# Mutating a nanobody against an IF5A-family protein

The target was a translation elongation factor IF5A C-terminal domain-containing protein from Tylenchina.

Target sequence: MDVPVVKRKEYQLLSINDDSYVSLMDLDTCETKDDLKLPEGQLGDEIKQAFEKDESSISLAVVAACGEEAILGWKTMTK

Starting nanobody, numbered sequentially along the chain: QVQLQESGGGLVQPGGSLRLSCAASGSTGRPVLMGWYRQTPGNQRELVATIMRFGMIKYADSLKGRFTISRENAENTVYLQMNSLKPEDTAIYYCKYLEVTRHHRVPEYWGQGTQVTVSS

In silico complex, binder last:
Amino acid sequence: MDVPVVKRKEYQLLSINDDSYVSLMDLDTCETKDDLKLPEGQLGDEIKQAFEKDESSISLAVVAACGEEAILGWKTMTK
Amino acid sequence: QVQLQESGGGLVQPGGSLRLSCAASGSTGRPVLMGWYRQTPGNQRELVATIMRFGMIKYADSLKGRFTISRENAENTVYLQMNSLKPEDTAIYYCKYLEVTRHHRVPEYWGQGTQVTVSS
């Protein structure tokens, strides 16, 4: 039985649009990624509130497995 | 529509210096990042240096100490000072600009490129 490959990558949050899609930037290449929605519920609310306080310091943890991607966490980048 | 005008490329001997500039015009959004990438034939574009709106700067590790990026905020212009140039720095250098639109999208804009050739 093969173990699924799980990839975790952090992106800088650049924008939250009106449709709740987010624009992200790869921290190594500075390429943009804009195909994910902000999570519903408490996690999404926390991300939105944190981003409104400081738009320059938020990274999102994106986990990819089995052809699916999801935003599963966030943190501040200042330290 | 944003347009990017690059200048400052050319032919230089090893050990020489060049200063690239890129001016963005037609912007109606909120700037996020300006920067420089370079490309040799048959290879992907690689990051050289970027500067974020709030001043954060990133350099490719291999170029640290030889290249300096700077910005002139009033004119939406970014510069790349390239010192101690080596033949392996020969490439087309592209300016990149990111902004957040009023609809909260982040389009990427690229210049047409400027050739830098380091050769004796």

Every structure and binding outcome here was predicted by computer, and none was measured experimentally.

## Glu108→His

We begin in CDR3, where Glu108→His was predicted to strengthen binding greatly. The glutamate had hydrogen-bonded to the target's Thr32, including its backbone, whereas histidine simply rested against it. Why would giving up hydrogen bonds help? Perhaps removing a negative charge suited a stretch of target that includes Glu31. The binder's Arg30 also gained a hydrogen bond to the backbone of target Leu14. This mutant became the template, the best design so far and the basis for further mutations.

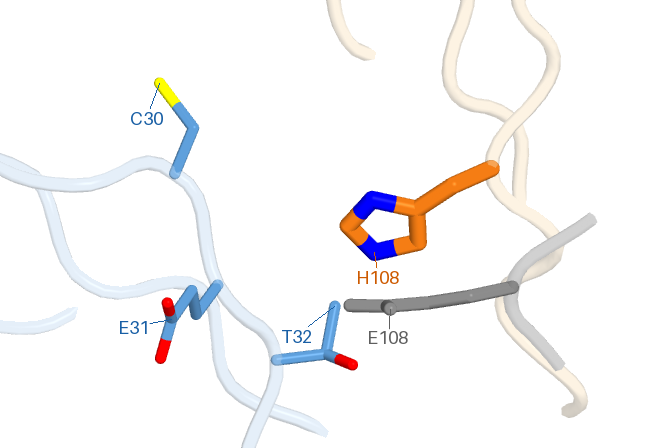
Glu108→His beside target Cys30, Glu31 and Thr32, with the old side chain gray, the new one orange and target residues blue. Each close-up shows one of several predicted models, with close polar atoms joined by dashes; the text follows the consensus of the predictions, so the two can differ.

## Arg30→His/Val100→Ser/Val106→Ile

With Arg30→His/Val100→Ser/Val106→Ile, predicted binding was far weaker, and the nanobody could not be placed reliably. In the template, Arg30 in CDR1 formed a salt bridge with target Glu55, and both CDR3 valines touched target Leu14. Losing the charge or disturbing that hydrophobic contact could have hurt, but we cannot separate the effects.

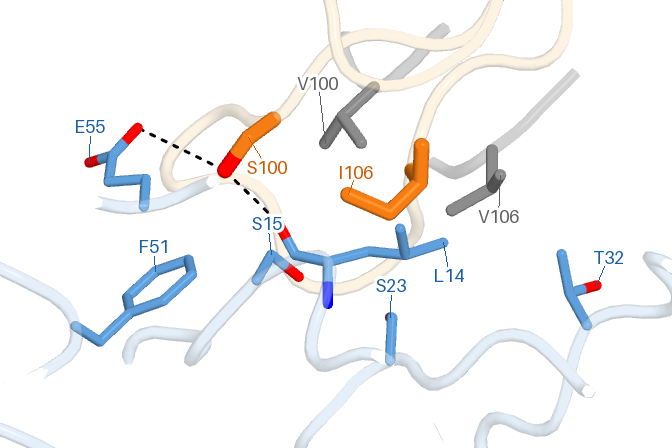
Val100→Ser and Val106→Ile with target Leu14, Ser15, Ser23, Thr32, Phe51 and Glu55.

## Leu98→Ile

Leu98→Ile, in CDR3, was predicted to bind better. Leucine had only grazed the target's Leu14, Met25, Cys30 and Thr32, while isoleucine settled against Cys30. Moving the branch closer to the backbone may have improved the fit to this largely nonpolar patch. The binder's Phe54 also picked up target Ser57, and the mutation joined the template.

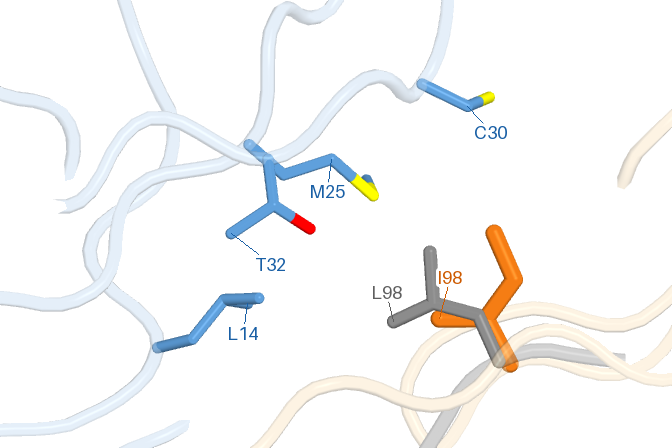
Leu98→Ile among target Leu14, Met25, Cys30 and Thr32.

## Val32→Met

Next, Val32→Met in CDR1 was predicted to be severely damaging. Valine had nestled against the target's Leu14 and Met25, but the mutant gave no dependable binding geometry. Both side chains are hydrophobic, so the likely problem was too little room for the longer one.

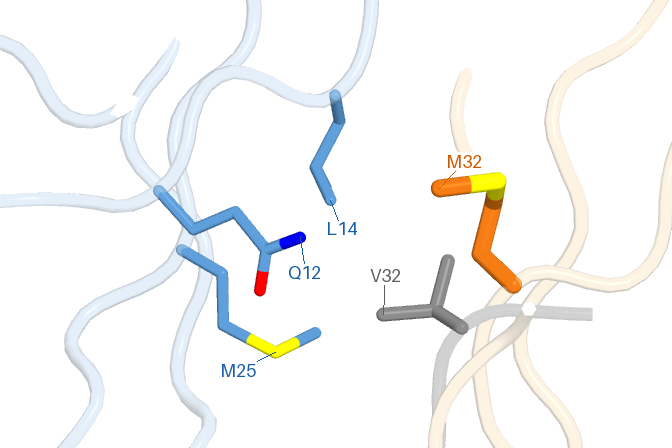
Val32→Met near target Gln12, Leu14 and Met25.

## Gly55→Asp

Gly55→Asp, in CDR2, was predicted to be tolerated, with essentially no change. Glycine had brushed the target's Lys79, and aspartate made no lasting contact. Elsewhere, the binder's Leu33, Leu47 and Thr50 gained contact with target Cys30, while its Lys58 lost a salt bridge to target Asp28. Such gains and losses may have cancelled. The template stayed as it was.

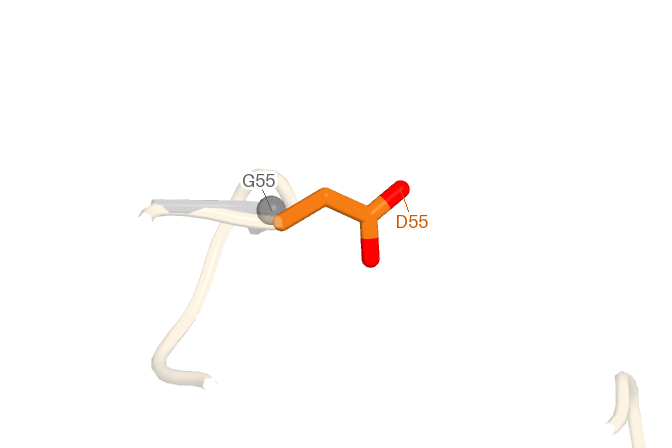
Gly55→Asp, with the old binder laid onto the new pose and no target residue close enough to draw.

## Val32→Ala/Gly55→Asp/Pro107→Leu

The combination Val32→Ala/Gly55→Asp/Pro107→Leu was superior by the score. Alanine kept the contact with target Leu14 but let go of Met25. Asp55 now hydrogen-bonded through its backbone to target Lys79, and the binder's Leu33, Leu47 and Thr50 again met target Cys30. In CDR3, neither proline nor leucine at 107 touched the target consistently.

Remember that aspartate alone had been neutral. That points toward the other mutations or their interplay, without singling one out. All three entered the template.

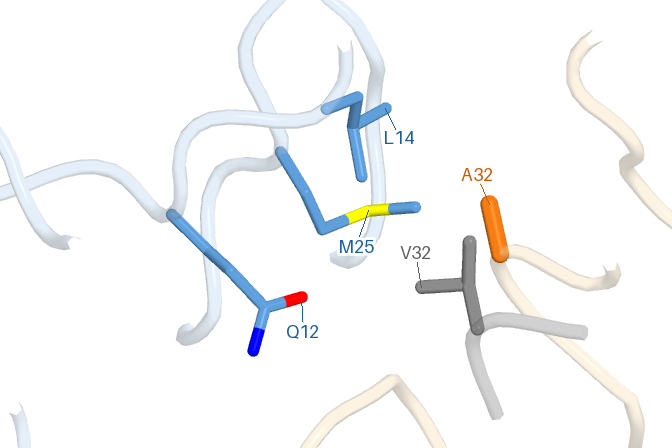
Val32→Ala near target Gln12, Leu14 and Met25.

## Arg30→Val/Phe54→Val/Lys58→Arg

Arg30→Val/Phe54→Val/Lys58→Arg was predicted to bind worse. Valine at 30 forfeited the salt bridge to target Glu55. In CDR2, Phe54 had spread across the target's Ser56, Ser57, Met77, Thr78 and Lys79, whereas valine reached only Ser57. Arg58 retained lysine's contact with target Cys30 and added a hydrogen bond to the backbone of Asp28, apparently too little compensation. The template was kept.

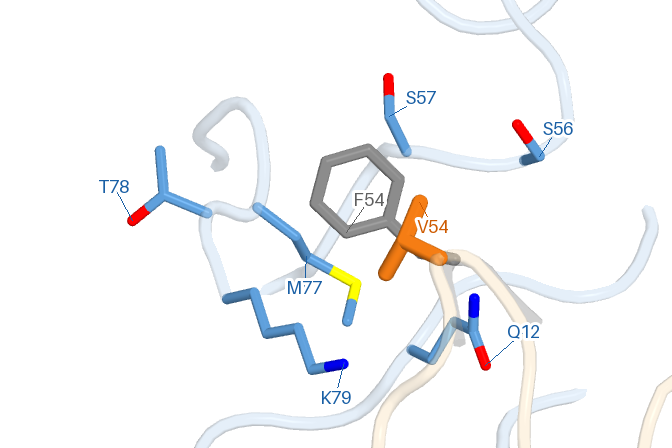
Phe54→Val, from the triple mutant, with target Gln12, Ser56, Ser57, Met77, Thr78 and Lys79.

## Phe54→Val

On its own, Phe54→Val was far inferior by the score. Valine touched only target Ser56, and the backbone hydrogen bond to Lys79 disappeared. The neighbouring binder residue, Arg53, also lost hydrogen bonds to target Gln12 and Leu14. A small branched group presumably could not bridge the two target loops as the ring had. The penalty exceeded that of the triple mutant, a reminder that effects need not simply add.

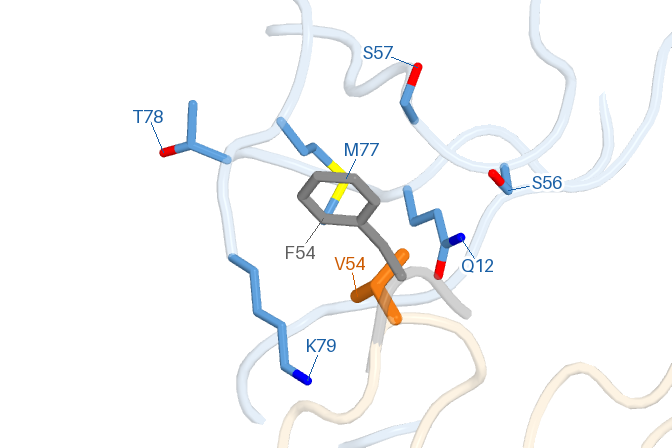
Phe54→Val with target Gln12, Ser56, Ser57, Met77, Thr78 and Lys79.

## Met52→Val/Arg53→Tyr/Phe54→His

Changing consecutive CDR2 residues, Met52→Val/Arg53→Tyr/Phe54→His, was predicted to weaken binding sharply. Met52 had lain across the target's Met25, Leu27 and Cys30, and valine kept only Met25. Tyr53 traded arginine's hydrogen bonds with target Gln12 and Leu14 for contact with Ser56. His54 preserved the backbone bond to target Lys79 but lost the broad packing. Each position gave something up, so none can take the blame alone.

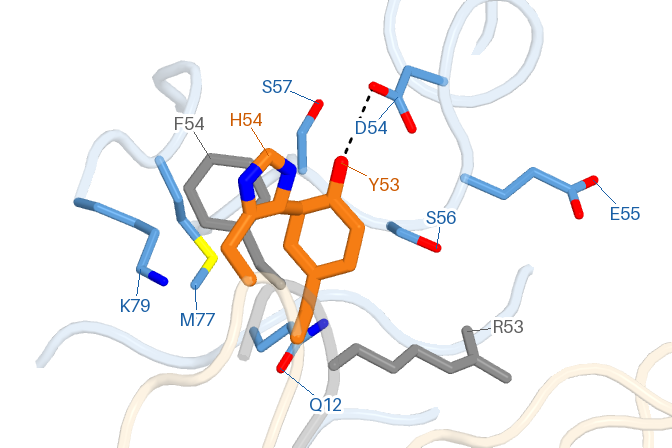
Arg53→Tyr and Phe54→His with target Gln12, Asp54, Glu55, Ser56, Ser57, Met77 and Lys79.

## Leu33→Val

Back in CDR1, predicted binding was much weaker with Leu33→Val. Leucine had pressed against the target's Met25 and Cys30, while the shorter valine merely skimmed Leu14 and Leu27. The nanobody shifted, bringing its framework Tyr37 against target Cys30 and breaking the salt bridge from its Arg30 to target Glu55. Leucine's reach seems to have helped hold the binder in register.

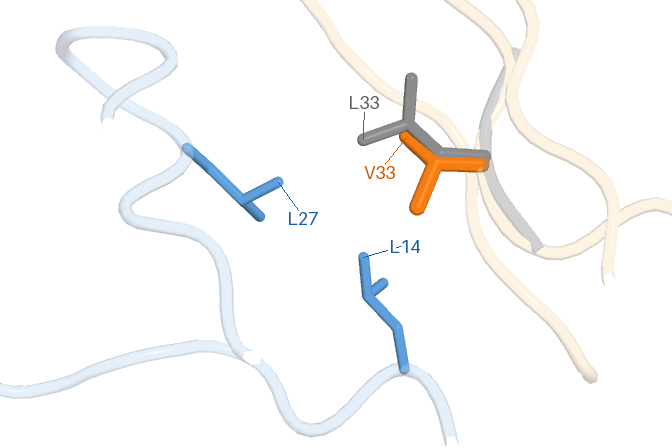
Leu33→Val near target Leu14 and Leu27, with the old binder laid onto the new pose.

## Asp55→Glu

Asp55→Glu was predicted to be strongly damaging, despite preserving the charge. The backbone hydrogen bond to target Lys79 vanished, glutamate found no stable partner, and the binder's Arg53 lost its bond to the backbone of target Leu14. Since glycine and aspartate had performed alike earlier, this CDR2 turn may favor residues that readily adopt unusual backbone angles, as both do.

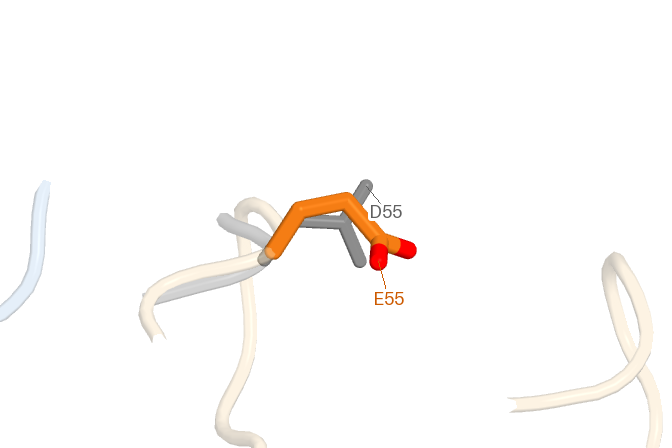
Asp55→Glu, with the old binder laid onto the new pose and no target residue near enough to show.

## Phe54→Arg

Phe54→Arg was inferior by the score, though less so than valine alone. Arginine still lay along target Ser56 and Ser57, but lost Met77, Thr78 and Lys79. Its length and flat tip may have partly imitated the ring, with a positive charge less suited to the methionine and lysine.

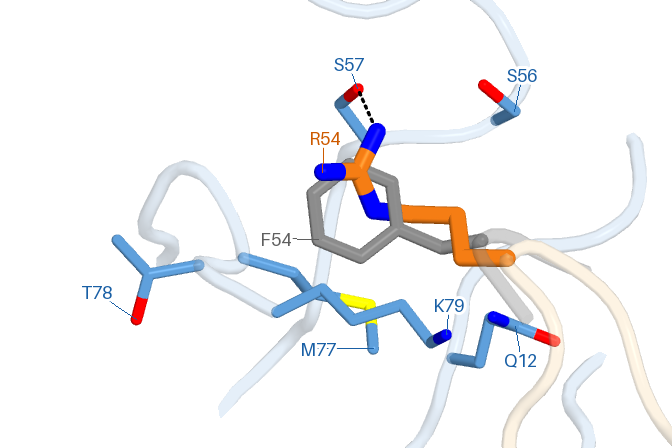
Phe54→Arg with target Gln12, Ser56, Ser57, Met77, Thr78 and Lys79.

## Arg30→Asn/Leu33→Val/His104→Tyr

Arg30→Asn/Leu33→Val/His104→Tyr was predicted to bind far worse. Asparagine lost the salt bridge to target Glu55, and valine exchanged target Met25 and Cys30 for Leu27. In CDR3, His104 had touched target Ile16 and Asn17; tyrosine touched Asn17 and Asp18 and made a backbone hydrogen bond to Ser15. The nanobody shifted again. Leu33→Val alone had produced a shift and a large penalty, so we learn little about the tyrosine.

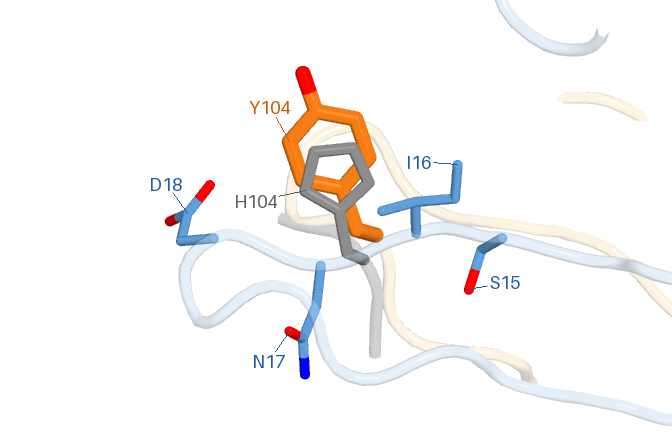
His104→Tyr beside target Ser15, Ile16, Asn17 and Asp18.

## Arg53→Phe

The CDR2 mutation Arg53→Phe was predicted to weaken binding. Arginine had rested on target Leu14, hydrogen-bonded to that residue's backbone, and used its own backbone to bond with Gln12. Phenylalanine touched Ser56 instead, much as tyrosine had. An aromatic ring apparently could not replace a flexible hydrogen-bond donor along this strand.

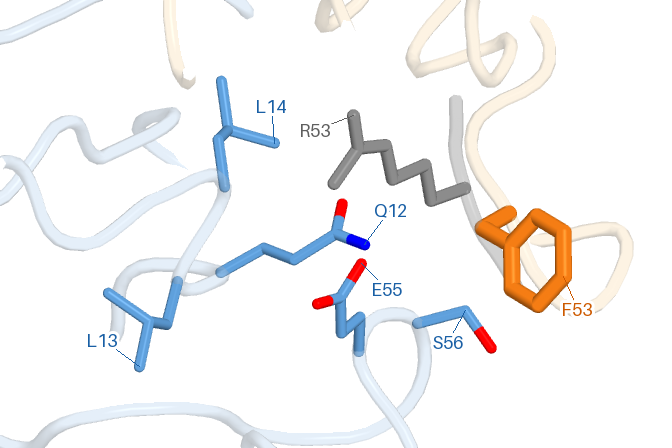
Arg53→Phe with target Gln12, Leu13, Leu14, Glu55 and Ser56.

## Arg30→Lys

Arg30→Lys left predicted binding about the same. Lysine maintained the salt bridge to target Glu55, suggesting that either long, positive side chain could serve. The mutation was not carried forward.

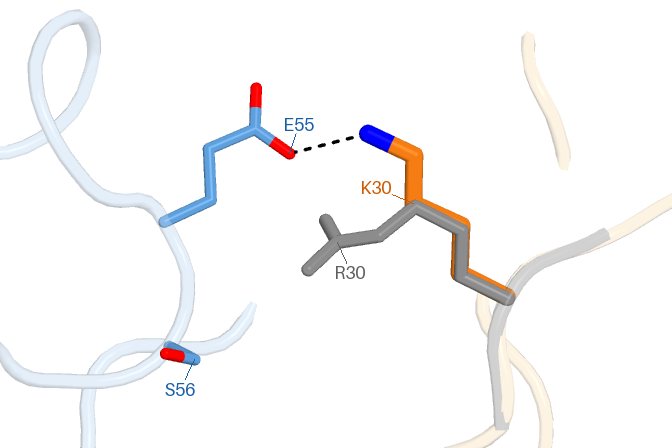
Arg30→Lys beside target Glu55 and Ser56.

## Phe54→Ile

With Phe54→Ile, the mutant was predicted to bind much worse. Isoleucine reached target Ser56 and Met77 but lost Ser57, Thr78 and Lys79, and the binder's Arg53 lost its backbone bond to target Gln12. As with valine, hydrophobicity without the ring's breadth seemed insufficient.

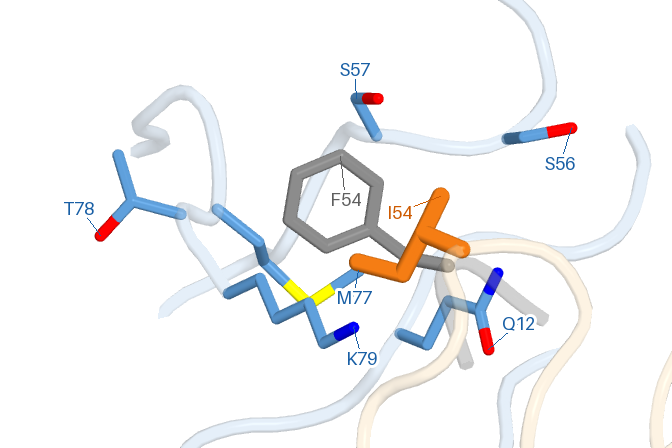
Phe54→Ile with target Gln12, Ser56, Ser57, Met77, Thr78 and Lys79.

## What this target wants from a binder

The best design overall carried Val32→Ala/Gly55→Asp/Leu98→Ile/Pro107→Leu/Glu108→His. It was predicted to bind far better than the starting nanobody, with a confidently modelled interface.

Final sequence: QVQLQESGGGLVQPGGSLRLSCAASGSTGRPALMGWYRQTPGNQRELVATIMRFDMIKYADSLKGRFTISRENAENTVYLQMNSLKPEDTAIYYCKYIEVTRHHRVLHYWGQGTQVTVSS

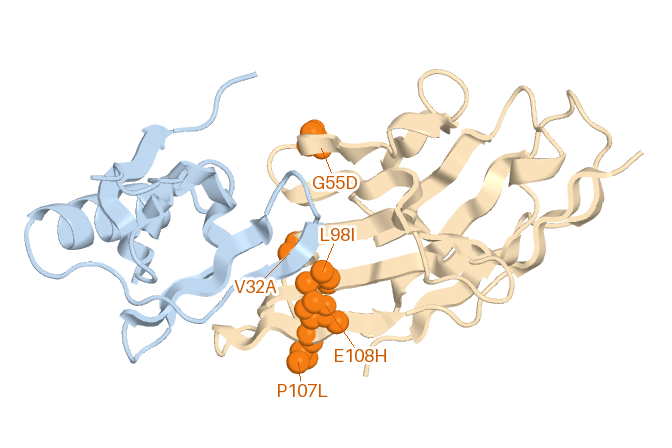
The final complex, with the target pale blue, the binder pale orange and side chains that differ from the start as orange spheres.

So what should we take away? The predictions favor a close hydrophobic fit over the target's Leu14, Met25, Leu27 and Cys30. On the binder, that meant keeping leucine at 33 and a small residue at 32, with Met52 and framework Leu47 also contributing contacts. In CDR2, they favor Phe54 spanning the target's Ser56 and Met77 loops, Arg53 hydrogen-bonding along Gln12 and Leu14, and a compact turn residue such as Asp55.

Near target Thr32, they favor isoleucine at binder position 98 and histidine over glutamate at 108; in the final model both touched that threonine, and the histidine hydrogen-bonded to it. Opposite target Glu55, arginine or lysine served at binder position 30, although uncharged replacements were tried only in combinations.

The predictions argue against lengthening binder residues 32 or 55, shortening 33, putting a ring at 53 or removing the ring at 54. Even conservative-looking substitutions carried large predicted costs on this surface.